Single edits to a minibinder against a phage protein

The target is a phage protein, or possibly one domain of it, with the sequence: MSKIARFSYKALATIYPVTHDDWTNADVYGAPYLINCAWERTDGTATDTNGNEVSNTITVFTELLHNMQPVQRPKNGWMIATGDTTNISDPLVAGANVITGIVEWDMSMFNDTPDYKIVTGG

The starting design is an 83-residue minibinder with the sequence: SPTLAERIAEAFIEAHLRPLEEQLRLFRAGRISEEQAAQAIDDFDRAVDSLDEDPRYAAADREEALTIVADEWRKLLPLMPQQ

Every structure and every effect on binding described here is a computational prediction rather than a measurement.

The first mutant, R74W, is predicted to bind far more loosely than its parent, the starting design. From the binder's third helix, R74 hydrogen-bonds to target S8, lies against Y9, A38 and F61, and forms a salt bridge with E40. A rigid, uncharged tryptophan probably cannot match this mix of reach and polarity, though the mutant cannot be placed reliably enough to tell.

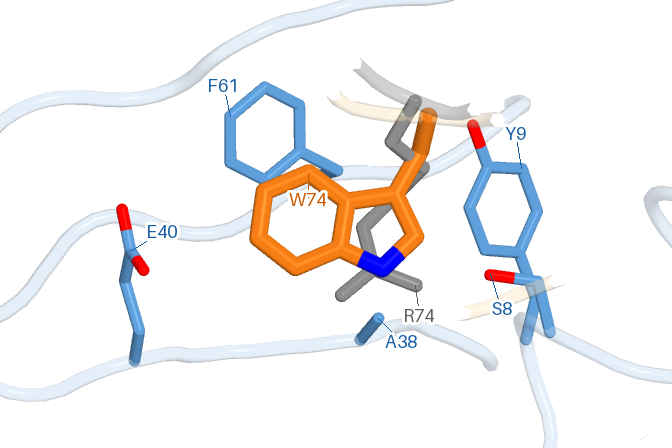
R74W beside target S8, Y9, A38, E40 and F61, with the old side chain in gray, the new one in orange and target residues in blue. Here and below, any dashes link polar atoms that lie close in one sampled model; the text counts only contacts that most of the models share.

Introducing E63D, also in helix 3, is expected to leave binding intact. The shorter acid keeps the salt bridge to target K10 but loses touch with F7, suggesting that this contact adds little. Only improvements are carried forward, so the parent is unchanged.

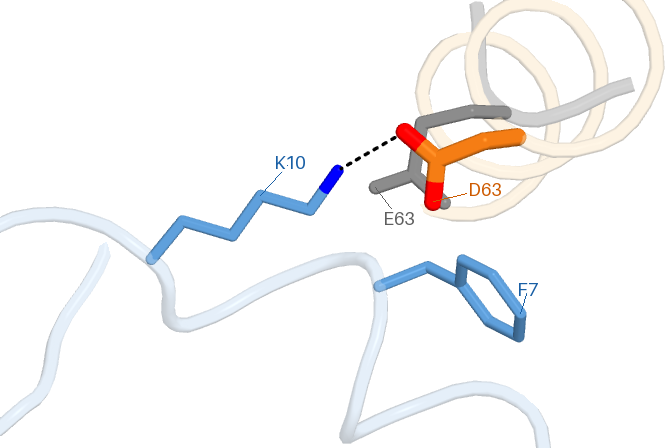
E63D with target F7 and K10.

With Q82R, computed binding comes out about equal to the parent's. In the binder's C-terminal loop, either long side chain rests against target V103, and the added charge brings no evident benefit.

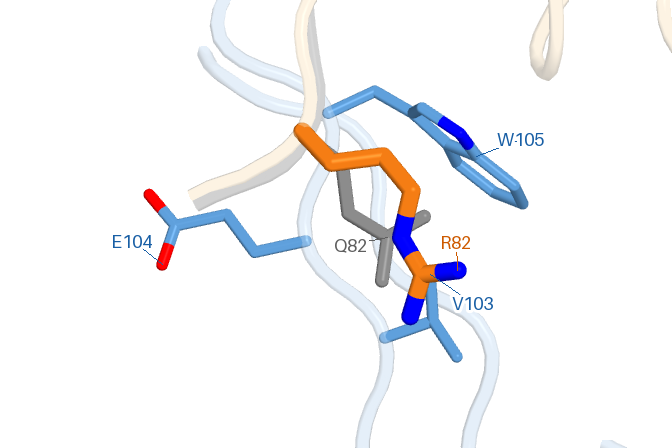
Q82R with target V103, E104 and W105.

The predicted effect of E34K on binding is neutral. This helix 2 position contacts target M109 whichever charge it carries, probably through the methylene groups that glutamate and lysine share.

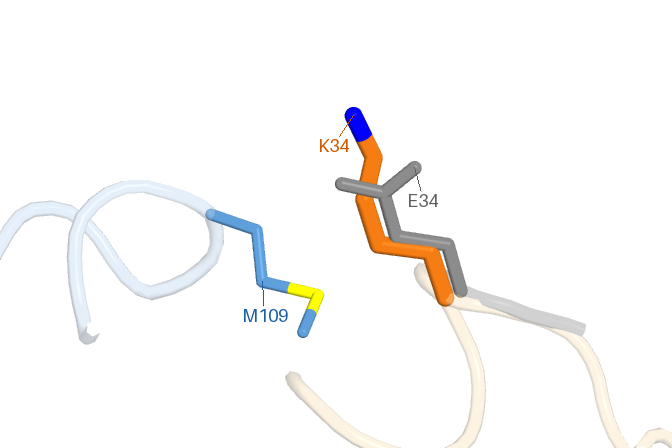
E34K with target M109.

With E34P, the modelled affinity stays where it was. Proline gives up target M109 and only grazes F110, so the contact made by binder position 34 appears dispensable.

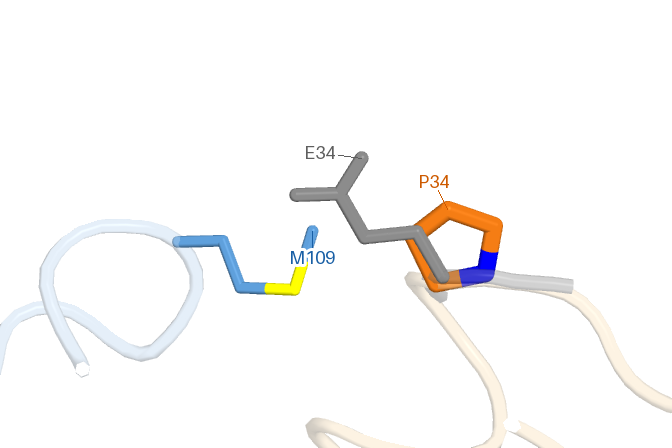
E34P with target M109.

D52E is flagged by the prediction as probably indistinguishable from the parent. The longer acid in helix 2 still pairs with target R6 and lies against F7. Binder V48 loses contact with target K3 at no apparent cost.

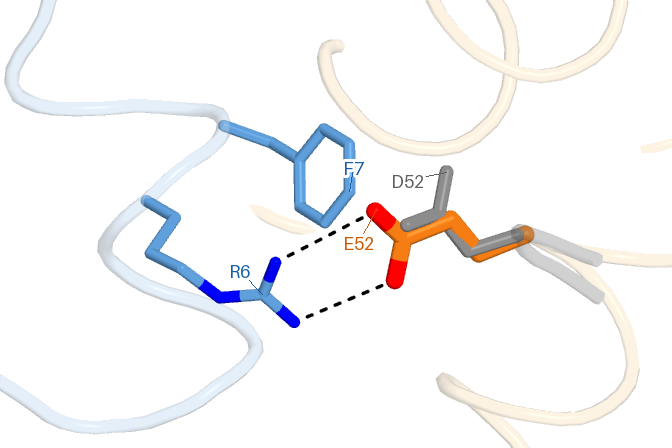
D52E with target R6 and F7.

Introducing Q82N is predicted to lower binding. Where glutamine rests on target V103, asparagine only brushes V103, E104 and W105. Binder Q83 also loses its hydrogen bond and packing with target D106, and binder A37 leaves target F110. Since arginine is tolerated, position 82 may need a side chain long enough to keep the loop seated.

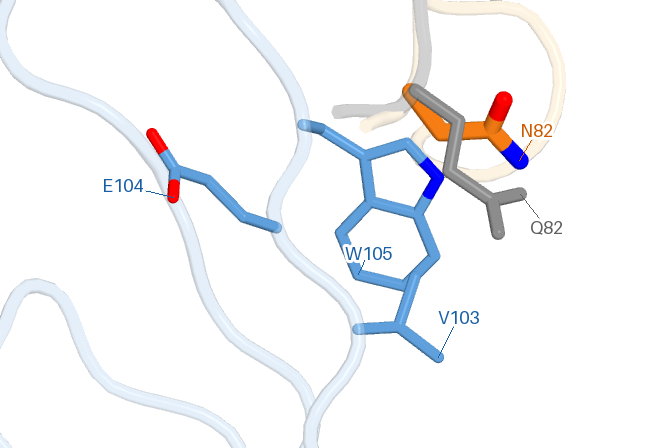
Q82N with target V103, E104 and W105.

With F27W, modelled binding comes out level with the parent's. Either aromatic ring reaches target M109 from helix 1, and the larger one finds no new partner. Binder A37 again leaves target F110, which suggests that this contact matters little.

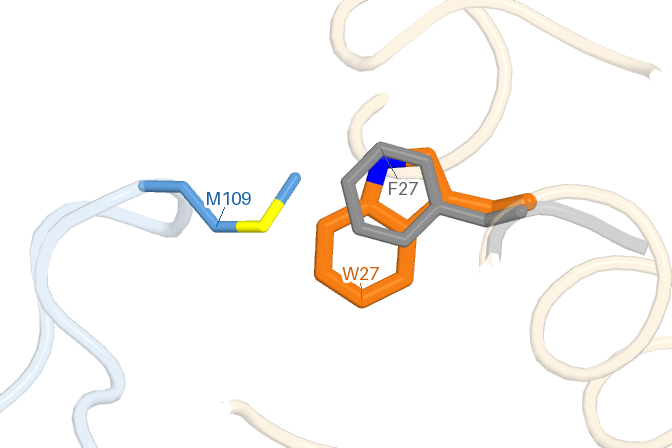
F27W with target M109.

The computed effect of D49P on binding is negative. Proline still touches target K3 but cannot form the aspartate's salt bridge. Binder D45 gains a salt bridge to that lysine and a hydrogen bond to its backbone, while binder A37 loses target F110. As the charge pairing is replaced, the cost may come from proline straining helix 2.

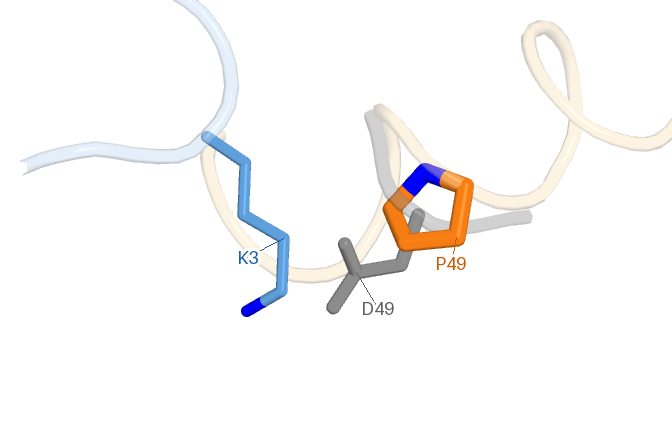
D49P with target K3.

With V69W, the predicted affinity holds steady. The valine in helix 3 lies against target I4, whereas tryptophan makes no consistent contact with the target. Binder M80 gains target M109, and binder A37 and A38 lose target F110. The direct contact from position 69 thus seems expendable.

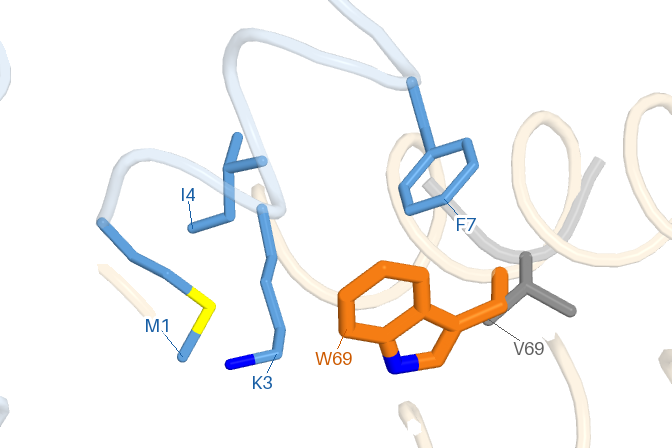
V69W with target M1, K3, I4 and F7.

The prediction flags I41M as probably tighter than the parent, and this mutant becomes the new parent. Both side chains reach from helix 2 to target F110, and the flexible, unbranched methionine may fit the ring better. The contacts alone do not explain the gain, since none is added and binder A37 and W73 lose their packing with target F110 and A5, respectively.

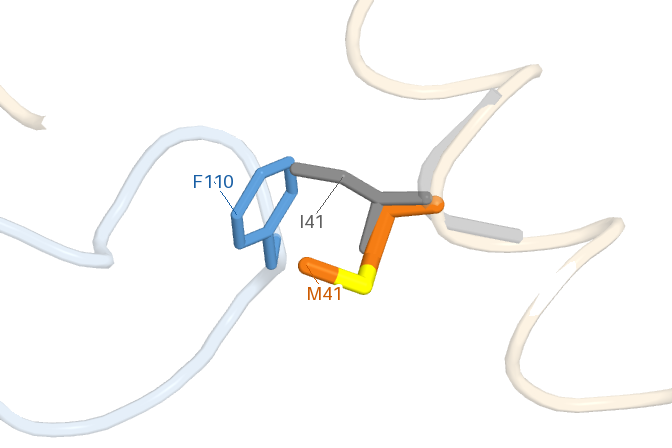
I41M with target F110.

Introducing A37F is expected to lower binding sharply. The alanine in helix 2 only skims target M109 and F110. Phenylalanine settles against that F110 ring, but binder M80 loses its contact there, and binder R74 loses its salt bridge to target E40. The added bulk probably crowds a patch that is already well filled.

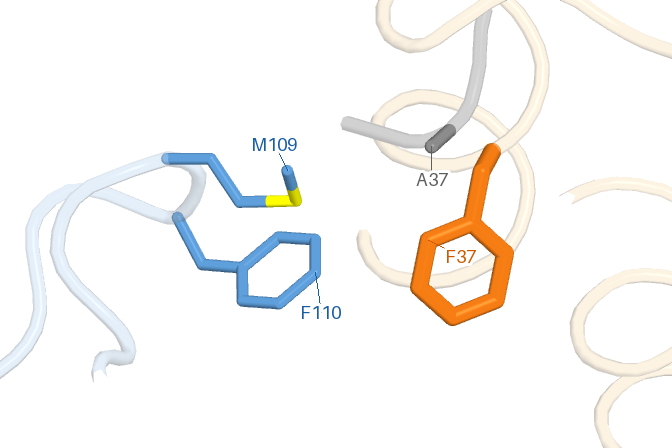
A37F with target M109 and F110.

With M80Q, computed binding comes out weaker than the parent's. This loop position touches target W105, M107 and F110 both before and after the edit, so the likely difference is chemical. A polar amide is costly to remove from water and suits these hydrophobic neighbours less well than methionine's thioether.

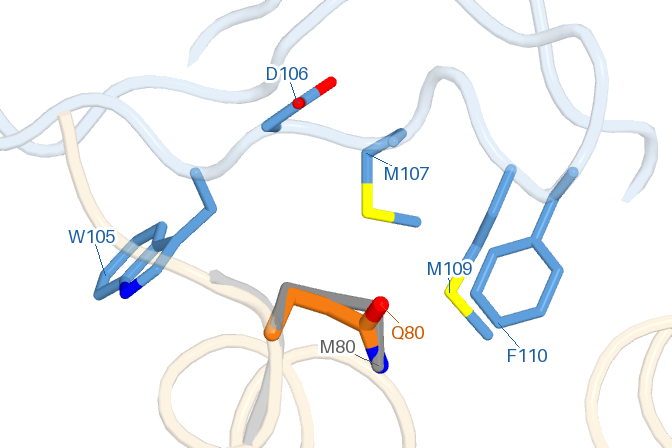
M80Q with target W105, D106, M107, M109 and F110.

The predicted effect of D52F is neutral. Phenylalanine lies against target R6 and F7, replacing a salt bridge to the arginine with packing. The salt bridges from binder E63 to target K10 and from binder R74 to target E40 also disappear. Either the ring compensates, or these charge pairs contribute little.

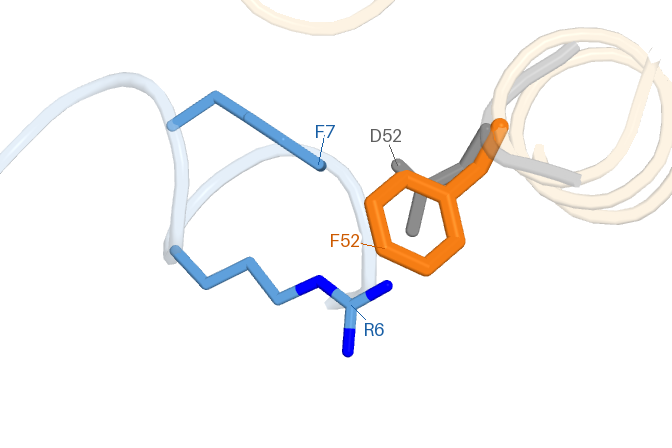
D52F with target R6 and F7.

With A70G, the modelled affinity rises, and the edit joins I41M in the parent. The alanine in helix 3 contacts target I4, F7 and S8, whereas glycine makes a backbone hydrogen bond to S8. Binder R74 gains a hydrogen bond to the backbone of target S8 and releases target E40. Glycine usually destabilizes a helix, but removing the methyl group may let this one approach closely enough for the new bonds to outweigh that cost.

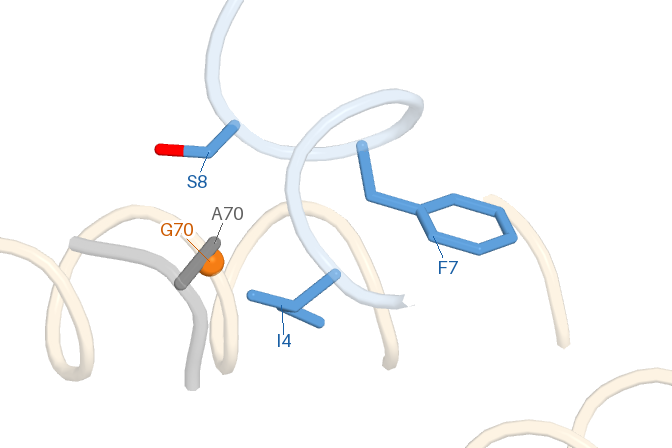
A70G with target I4, F7 and S8.

E63D, now made in this parent, is predicted to be indistinguishable from it. Here the glutamate pairs with both R6 and K10 of the target and touches F7. Aspartate keeps only the K10 bridge, so the extra reach again seems unimportant.

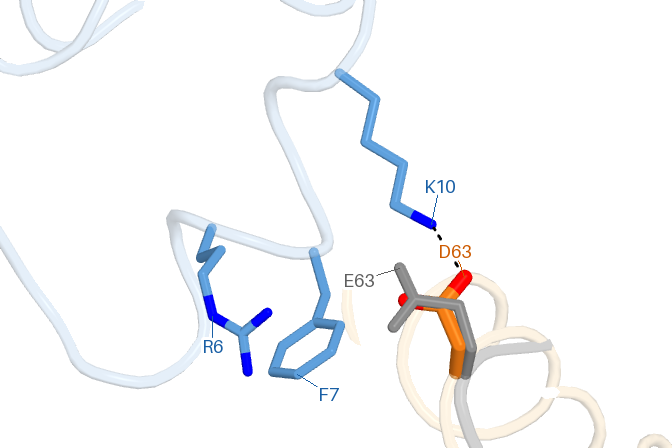
E63D with target R6, F7 and K10.

Introducing E63I is expected to leave binding much as it is. Isoleucine forms neither salt bridge and only brushes target F7 and K10, while binder Q82 gains a contact with target W105. Even the charge at position 63 appears optional, perhaps because water competes well with such ion pairs.

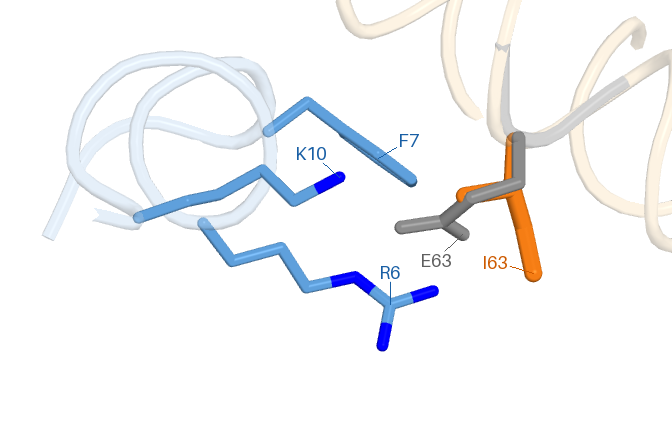
E63I with target R6, F7 and K10.

With V69E, predicted binding comes out far weaker than the parent's. Glutamate loses target I4 and finds no stable partner. Binder V48 also parts from target K3, and binder D52 and E63 from target F7. Tryptophan loses the I4 contact harmlessly in an earlier parent, so the likelier cause is a charge in hydrophobic surroundings, which may disturb how helices 2 and 3 sit together.

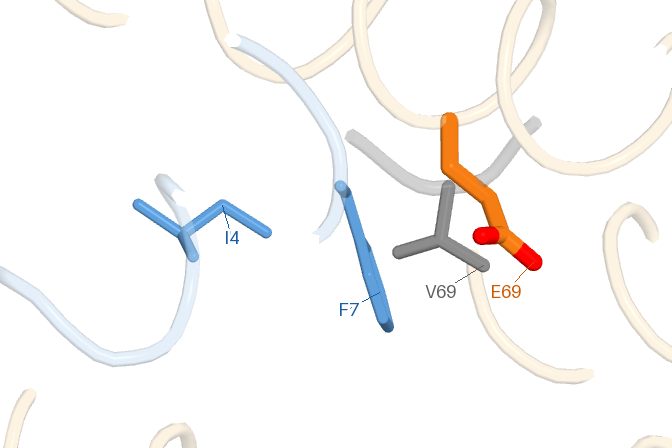
V69E with target I4 and F7.

The best design carries I41M and A70G, has a confidently modelled interface, and is predicted to bind far better than the starting design. Its sequence is: SPTLAERIAEAFIEAHLRPLEEQLRLFRAGRISEEQAAQAMDDFDRAVDSLDEDPRYAAADREEALTIVGDEWRKLLPLMPQQ

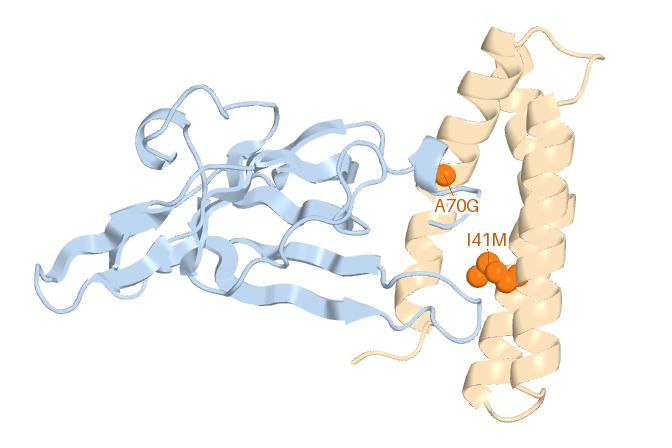
The final complex, with the target in pale blue, the binder in pale orange and the edited positions, I41M and A70G, as orange spheres.

The predictions favor a binder that engages two regions of this target. Near the target's N-terminus, binder F44, V48, V69 and W73 gather around target I4, and binder L66 meets target F7. Beside them, glycine is preferred to alanine at binder position 70 and arginine to tryptophan at 74, with both preferred residues hydrogen-bonding to target S8. Along target V103 to F110, the predictions favor flexible hydrophobic methionines at binder positions 41 and 80, a small residue at 37 and a long side chain at 82, while binder L77, P81 and Q83 supply backbone hydrogen bonds.

Binder positions 27, 34, 52 and 63 tolerate the substitutions tried, including loss of charge at the last three. The changes to avoid, by these predictions, are a bulky ring at 37 or 74, a negative charge at 69, a polar side chain at 80, a shortened one at 82 and a proline at 49.